Side-chain replacements in a minibinder against a Haloferax stress response protein

The starting design was a 63-residue minibinder that laid two helices against a stress response protein from Haloferax. All structures and binding effects described here came from computational prediction, and none was measured.

Target sequence: MYQSILVPIDGTDASHAALQHALSIAEPFDAAVHVITVVEPSGGGLGFASNDVAELDAAIQDLVEAAVAARERTTVEIQTEVRRAQTPYDGILAHSEAVDADLIVAGRHGSTSLPEAILGGTADRLARLSPVPVVLVPRPEESSD

Starting binder sequence: SIEELKKQIKALRAEIRNLLEELKRKKASDDDDEEEKDELYEEIIAAANQIIKLKLKIHEEQQ

Predicted starting complex, target first:
Amino acid sequence: MYQSILVPIDGTDASHAALQHALSIAEPFDAAVHVITVVEPSGGGLGFASNDVAELDAAIQDLVEAAVAARERTTVEIQTEVRRAQTPYDGILAHSEAVDADLIVAGRHGSTSLPEAILGGTADRLARLSPVPVVLVPRPEESSD
Amino acid sequence: SIEELKKQIKALRAEIRNLLEELKRKKASDDDDEEEKDELYEEIIAAANQIIKLKLKIHEEQQ
Repeated sequence: MYQSILVPIDGTDASHAALQHALSIAEPFDAAVHVITVVEPSGGGLGFASNDVAELDAAIQDLVEAAVAARERTTVEIQTEVRRAQTPYDGILAHSEAVDADLIVAGRHGSTSLPEAILGGTADRLARLSPVPVVLVPRPEESSD
Repeated sequence: SIEELKKQIKALRAEIRNLLEELKRKKASDDDDEEEKDELYEEIIAAANQIIKLKLKIHEEQQ
């Protein structure tokens, strides 16, 4: 039985598909869905995107759009958070503890994934090391190439 | 009101710009306290999260 589901997003189709999947899981349990974006300092903690306001604005916009779209489809409780961490994995686990998550639903690949990789780096670490169950959601199927 | 919420967002965006400039200055000085930089980051993140809350509230009031 799930009550608190964590969904990291990064603007990719895979992460948006993960959110849609999480909403479907959450509905029968009336679980809360926590949507996060992790911003990481570049160069060993020197600043997000080297003081790039545009990157922070993109994270804000991604979360707002995701929450709006989710609320148009469901009455499931949606919470959002921008979180700072050294890596996306660290931010996901820290927030998982903060919201007492019992499931993490993430994209199988992220924005920094190598094209030939079977699994993105963050997804790999979640699958290997997460203390809570993880669902990895593939990119949506393309209609051509 | 929606206009007041938009003014608050504008103020928070200006605050973020000022905090980012202060962080840039502290990085350049070599004399910086790491705790002070961490505090600036936390203020920036808090402001970003408040902007999200305000934008969602505007959307609610437009429904």

The binder's second helix supplied most of the interface. Its Asp38 and Glu42 formed salt bridges with target Arg84, while Tyr41, Ile44 and Ile45 gathered around target Phe48, and Asn49 hydrogen-bonded to the backbone of target Val82. Binder Ala48, Ile51, Ile52, Lys55, Leu56 and His59 followed the nonpolar face of a target helix from Leu56 to Val68. On the binder's first helix, Arg13 paired with target Asp57, Ile16 met target Leu56, Arg17 and Leu20 touched target Val53, and Lys27 reached target Leu46.

The first variant combined binder Lys27 to Val with Ile52 to Ala and ranked about level with the start. Val27 traded a backbone hydrogen bond with target Leu46 for contact with Gly44, and Ala52 largely withdrew from target Ile60, Leu63 and Val64. The contacts did not explain why these losses were tolerated. The starting design was retained.

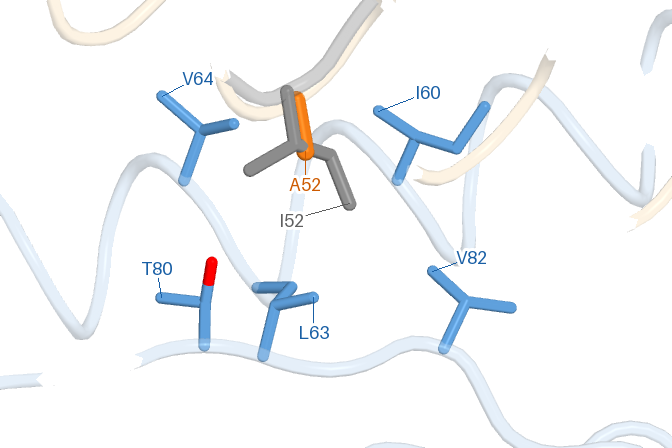
Binder Ile52 to Ala near target Ile60, Leu63 and Val64, with the old side chain gray, the new one orange and target residues blue. These views use one predicted model apiece and draw its polar contacts as dashes; the text goes by what most predictions agree on, which may be fewer bonds.

Binder Ala48 to Trp with Lys55 to Asp had a strongly negative predicted effect. Both positions kept their partners, but binder Ile16, Ile51 and Leu56 lost contacts along the target helix. The bulky indole may have wedged the surfaces apart, although the charge reversal could also have contributed.

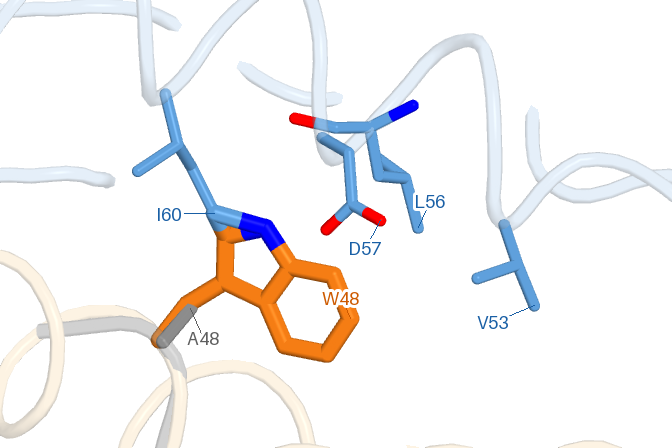
Binder Ala48 to Trp beside target Leu56 and Ile60.

Replacing binder Ile45 with Phe and His59 with Trp was expected to enhance affinity. Phe45 left target Phe48 but kept Val82 and Arg84 and added Val39, Leu56 and Arg83. Trp59 extended beyond target Val68 to Arg71 and Glu72. The larger rings probably buried more surface, though their shares could not be separated. This became the best design so far, and both replacements were carried forward.

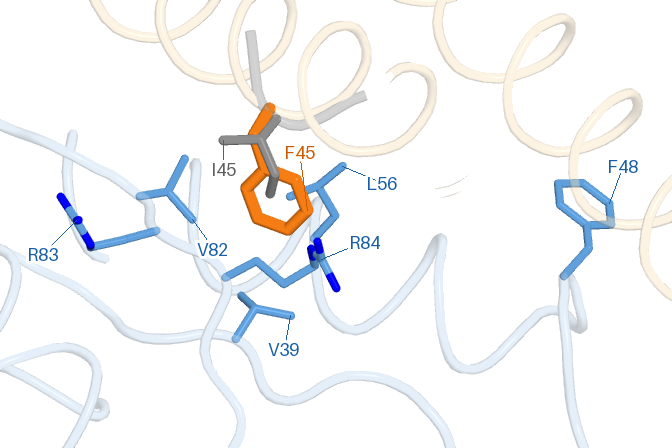
Binder Ile45 to Phe among target Val39, Phe48, Leu56, Val82, Arg83 and Arg84.

Binder Leu20 to Phe with Phe45 to Arg ranked worse than that design. Phe20 made fuller contact with target Asp52, Val53 and Leu56. Arg45 formed a salt bridge with target Glu81, but of the ring's former partners it kept only Val82. The new charge pair may have been poor compensation for the lost packing.

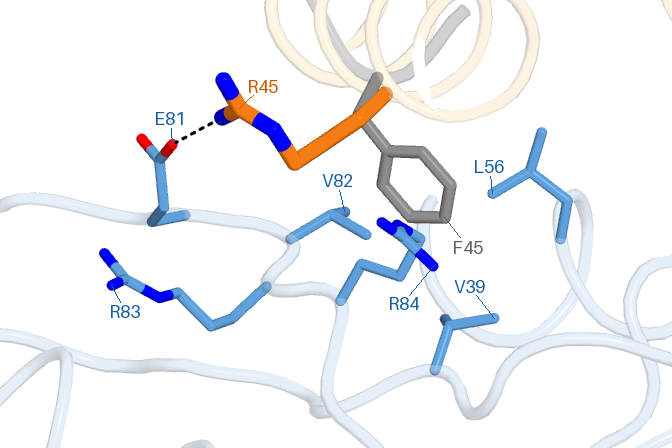
Binder Phe45 to Arg near target Glu81 and Val82.

Binder Phe45 to Glu with Ala48 to Val was predicted to bind much more weakly. Glu45 hydrogen-bonded to the backbone of target Arg84, but left Val39, Leu56 and Val82 and approached the like charge of Glu81. Val48 reached target Val82, which binder Ile52 no longer touched. Repulsion and crowding were both plausible costs.

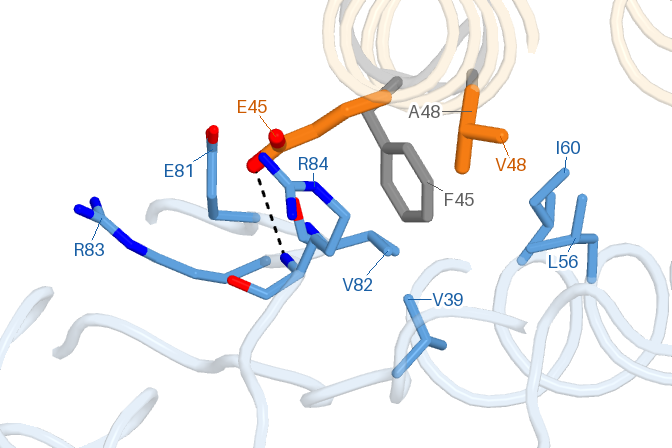
Binder Phe45 to Glu and Ala48 to Val with target Leu56, Ile60, Glu81 and Val82.

Pairing binder Phe45 to Glu with Trp59 to Asn was predicted to be severely damaging. Glu45 held only target Arg83 and the Arg84 backbone, while the short Asn59 kept target Val68 but lost Arg71 and Glu72. Coverage shrank at two distant sites at once, which may account for the size of the drop.

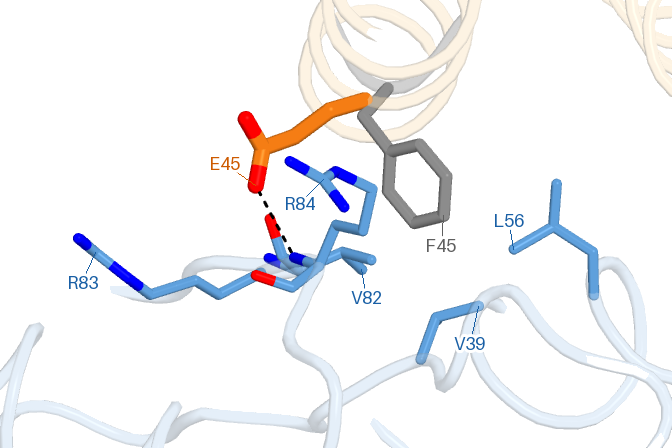
Binder Phe45 to Glu beside target Val82, Arg83 and Arg84.

For binder Asp38 to Val with Ala48 to Tyr, the predicted effect was negative. Val38 gave up the salt bridge with target Arg84. Tyr48 still lay against target Leu56 and Ile60, but binder Ile16, Ile51 and Ile52 lost contacts with that helix. The resemblance to Trp48 suggested there was little room for a ring here.

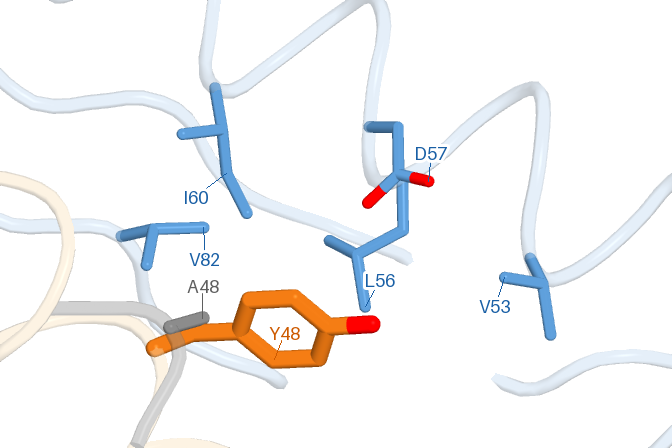
Binder Ala48 to Tyr near target Leu56, Asp57 and Ile60.

Binder Tyr41 to Ile with Asn49 to His ranked far worse. Ile41 stayed against target Arg84 and added Phe48. His49 preserved a hydrogen bond with target Glu81, but its backbone partner changed from Val82 to Thr80. Asparagine may fit this strand edge better, though the contacts did not clearly explain so large a fall.

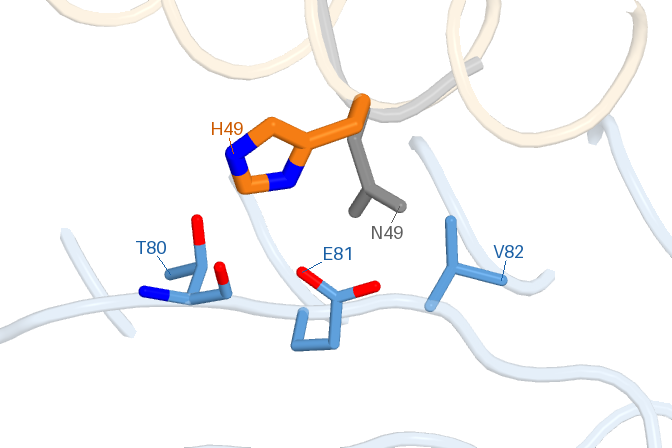
Binder Asn49 to His along target Thr80, Glu81 and Val82.

Changing binder Ile16 to Phe and Trp59 to Met was expected to reduce affinity. Met59 kept the tryptophan's partners, but the binder shifted, with position 16 moving from target Leu56 to Ile60. Binder Phe45 and Ala48 also left target Leu56, and binder Arg17 took over from Arg13 opposite target Asp57. Uncovering that leucine was a possible cause.

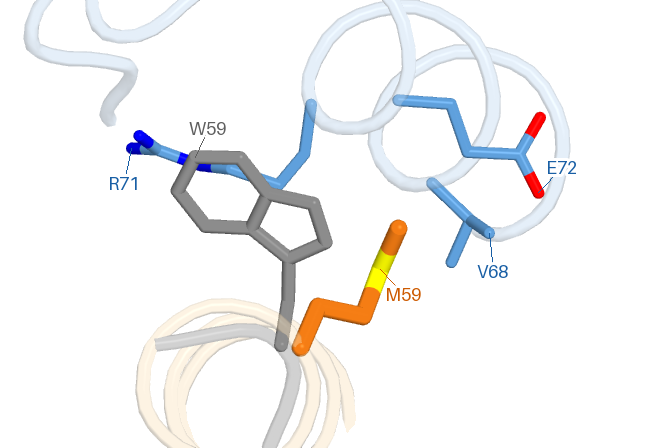
Binder Trp59 to Met against target Val68, Arg71 and Glu72, with the old binder overlaid on the new pose.

Binder Lys27 to Gln with Leu56 to Ile was predicted to be tolerated, with no clear gain. Gln27 dropped the lysine's hydrogen bond to the backbone of target Gly44, suggesting that this loop contact mattered little. Ile56, similar to leucine in size and chemistry, kept target Val64 and Ala67 and added Arg71. Neither replacement was kept.

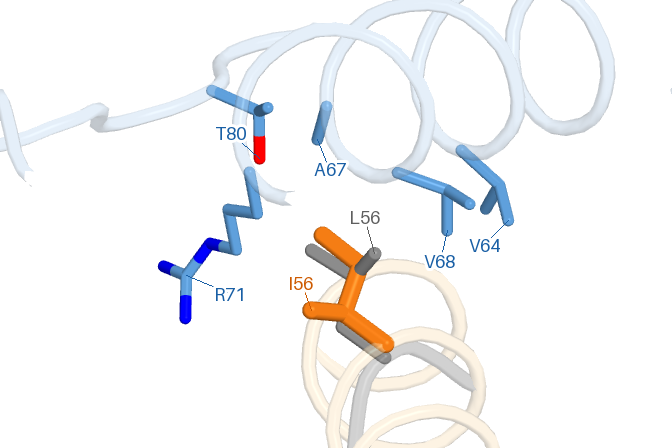
Binder Leu56 to Ile near target Val64, Ala67 and Arg71.

Binder Lys27 to Phe with Ile44 to Pro left the ranking essentially unchanged. Phe27 lost the bond to target Gly44 and only grazed Phe48. Position 44 merely brushed target Leu56 before and after. Proline usually strains a helix, yet no net cost appeared here. The best design so far stayed in place.

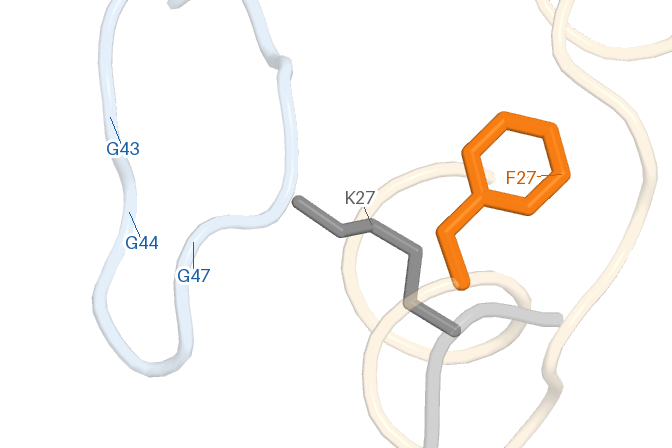
Binder Lys27 to Phe near target Gly43, Gly44 and Gly47.

The variant with binder Tyr41 to Phe and Phe45 to Glu was predicted to bind more weakly. Phe41 kept target Arg84 and added target Pro41, while Glu45 again abandoned target Val39, Leu56 and Val82. The added contact apparently did not make up for that loss.

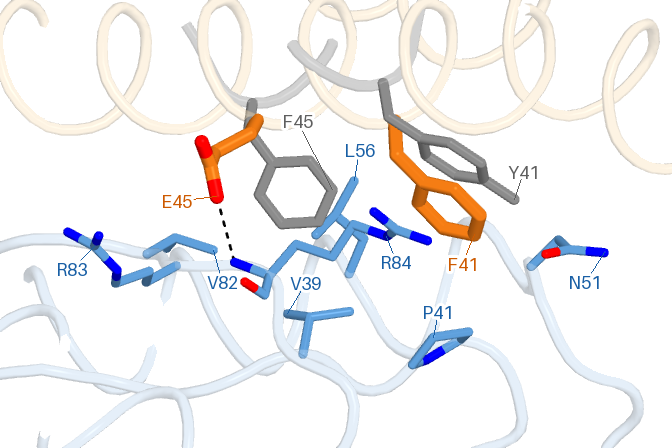
Binder Tyr41 to Phe and Phe45 to Glu with target Val39, Pro41, Arg83 and Arg84.

Binder Tyr41 to Glu with Phe45 to Glu ranked about the same as the best design so far and was not adopted. Glu41 formed a salt bridge with target Arg84 in place of binder Asp38. Glu45 lay against target Arg83 and Arg84 and bonded to the latter's backbone, despite nearby Glu81. Only position 41 differed from the preceding variant, so better charge pairing there plausibly offset the loss of the Phe45 ring.

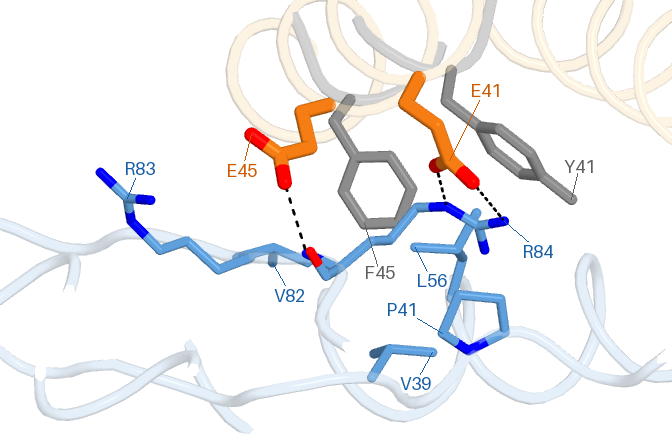
Binder Tyr41 to Glu and Phe45 to Glu around target Arg83 and Arg84.

Binder Ile52 to Thr with Trp59 to Tyr had a negative predicted effect. Thr52 only skimmed target Ile60, Leu63, Val64 and Val82. Tyr59 kept target Val68 and hydrogen-bonded to Glu72 but lost Arg71. Since Ala52 had been tolerated earlier, threonine's polarity or the smaller ring at 59 seemed likelier causes than lost bulk at 52.

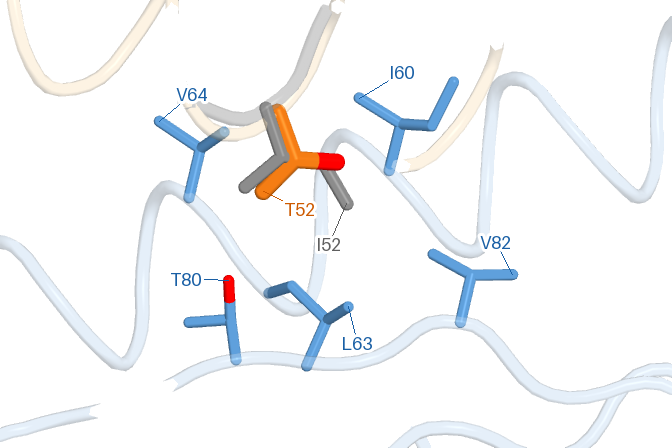
Binder Ile52 to Thr facing target Ile60, Leu63, Val64 and Val82.

With binder Leu20 to Tyr and Lys24 to Asp, the design was predicted to bind more tightly. Both old side chains had scarcely reached the target. Tyr20 now rested against target Ala49, Asp52, Val53 and Leu56, and Asp24 hydrogen-bonded to the backbone of target Ala49. Together these gains apparently outweighed the closeness of Asp24 to target Asp52 and the loss of binder Asp38's salt bridge. This became the best design so far.

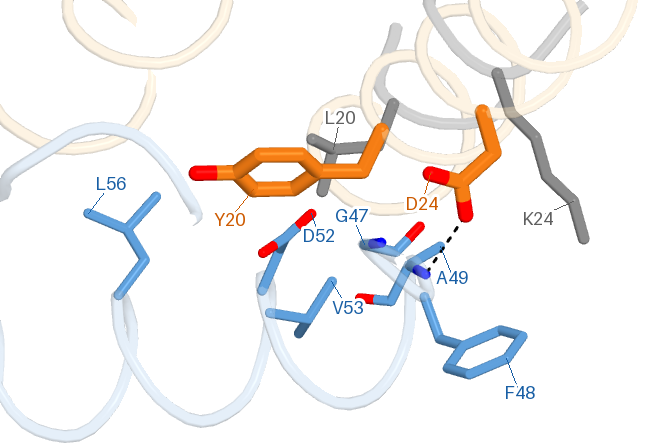
Binder Leu20 to Tyr and Lys24 to Asp beside target Ala49, Asp52, Val53 and Leu56.

On that background, binder Ala48 to Pro with Leu56 to Ile ranked far worse. Pro48 added target Val82, but binder Ile52 lost that partner and binder Ile16 lost target Leu56. Ile56 kept only target Ala67. Because Ile56 had been tolerated before, a proline distorting the helix at the center of the interface was the more likely cause.

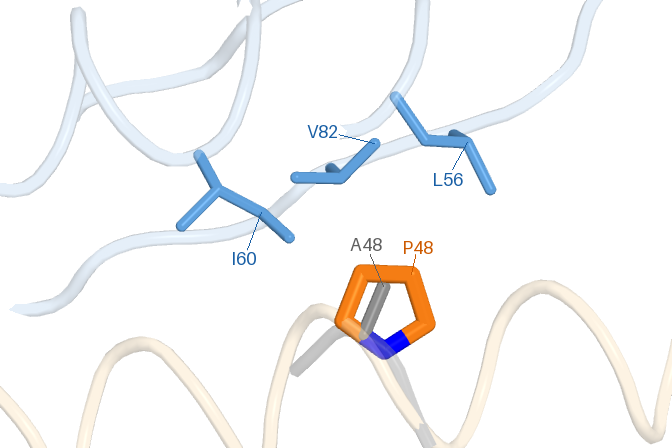
Binder Ala48 to Pro near target Leu56, Ile60 and Val82.

Binder Asp24 to Ala with Ala48 to Val was expected to reduce affinity. Ala24 could not maintain the hydrogen bond to target Ala49. Val48 reached target Val82 while binder Ile16 and Ile52 lost the same contacts as with proline. The missing bond, crowding or both could have been responsible.

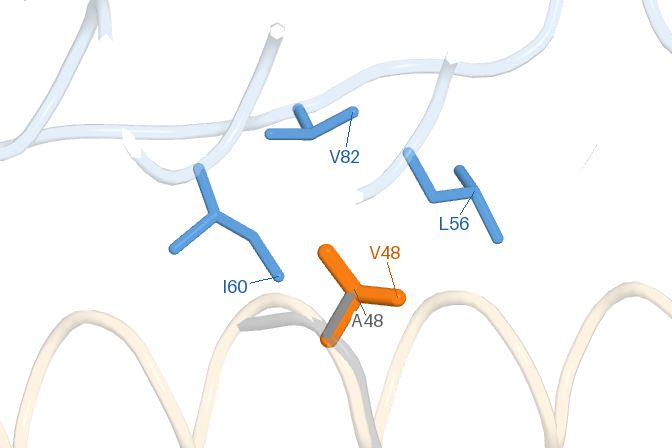
Binder Ala48 to Val near target Leu56, Ile60 and Val82.

The best design overall carried Leu20 to Tyr, Lys24 to Asp, Ile45 to Phe and His59 to Trp. It ranked better than the start, and its interface was predicted with confidence.

Final binder sequence: SIEELKKQIKALRAEIRNLYEELDRKKASDDDDEEEKDELYEEIFAAANQIIKLKLKIWEEQQ

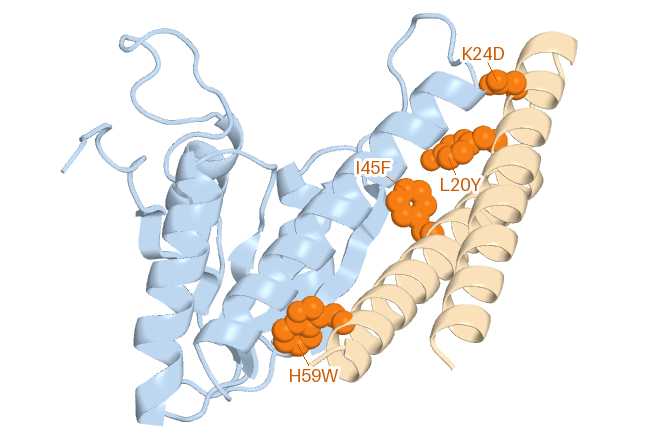
The final complex, with the target pale blue, the binder pale orange and side chains that differ from the start as orange spheres.

Against this target, the predictions favored aromatic side chains at binder positions 20, 45 and 59: Tyr against target Ala49, Asp52, Val53 and Leu56, Phe between target Leu56 and the strands bearing Val39 and Val82, and Trp across target Val68, Arg71 and Glu72. Binder Ile16, Ala48, Ile51, Ile52 and Leu56 covered the target's nonpolar helix face. Short polar residues, binder Asp24 and Asn49, engaged the target backbone, while binder Arg13 and Glu60 paired with target Asp57 and Arg71. Binder position 27 appeared permissive.

Replacements came in pairs, so these preferences remain inferences. The predictions disfavored every variant that put something larger than Ala at binder position 48 or replaced Trp59. They also disfavored a charge at binder position 45, except when Glu45 was accompanied by Glu41 pairing with target Arg84.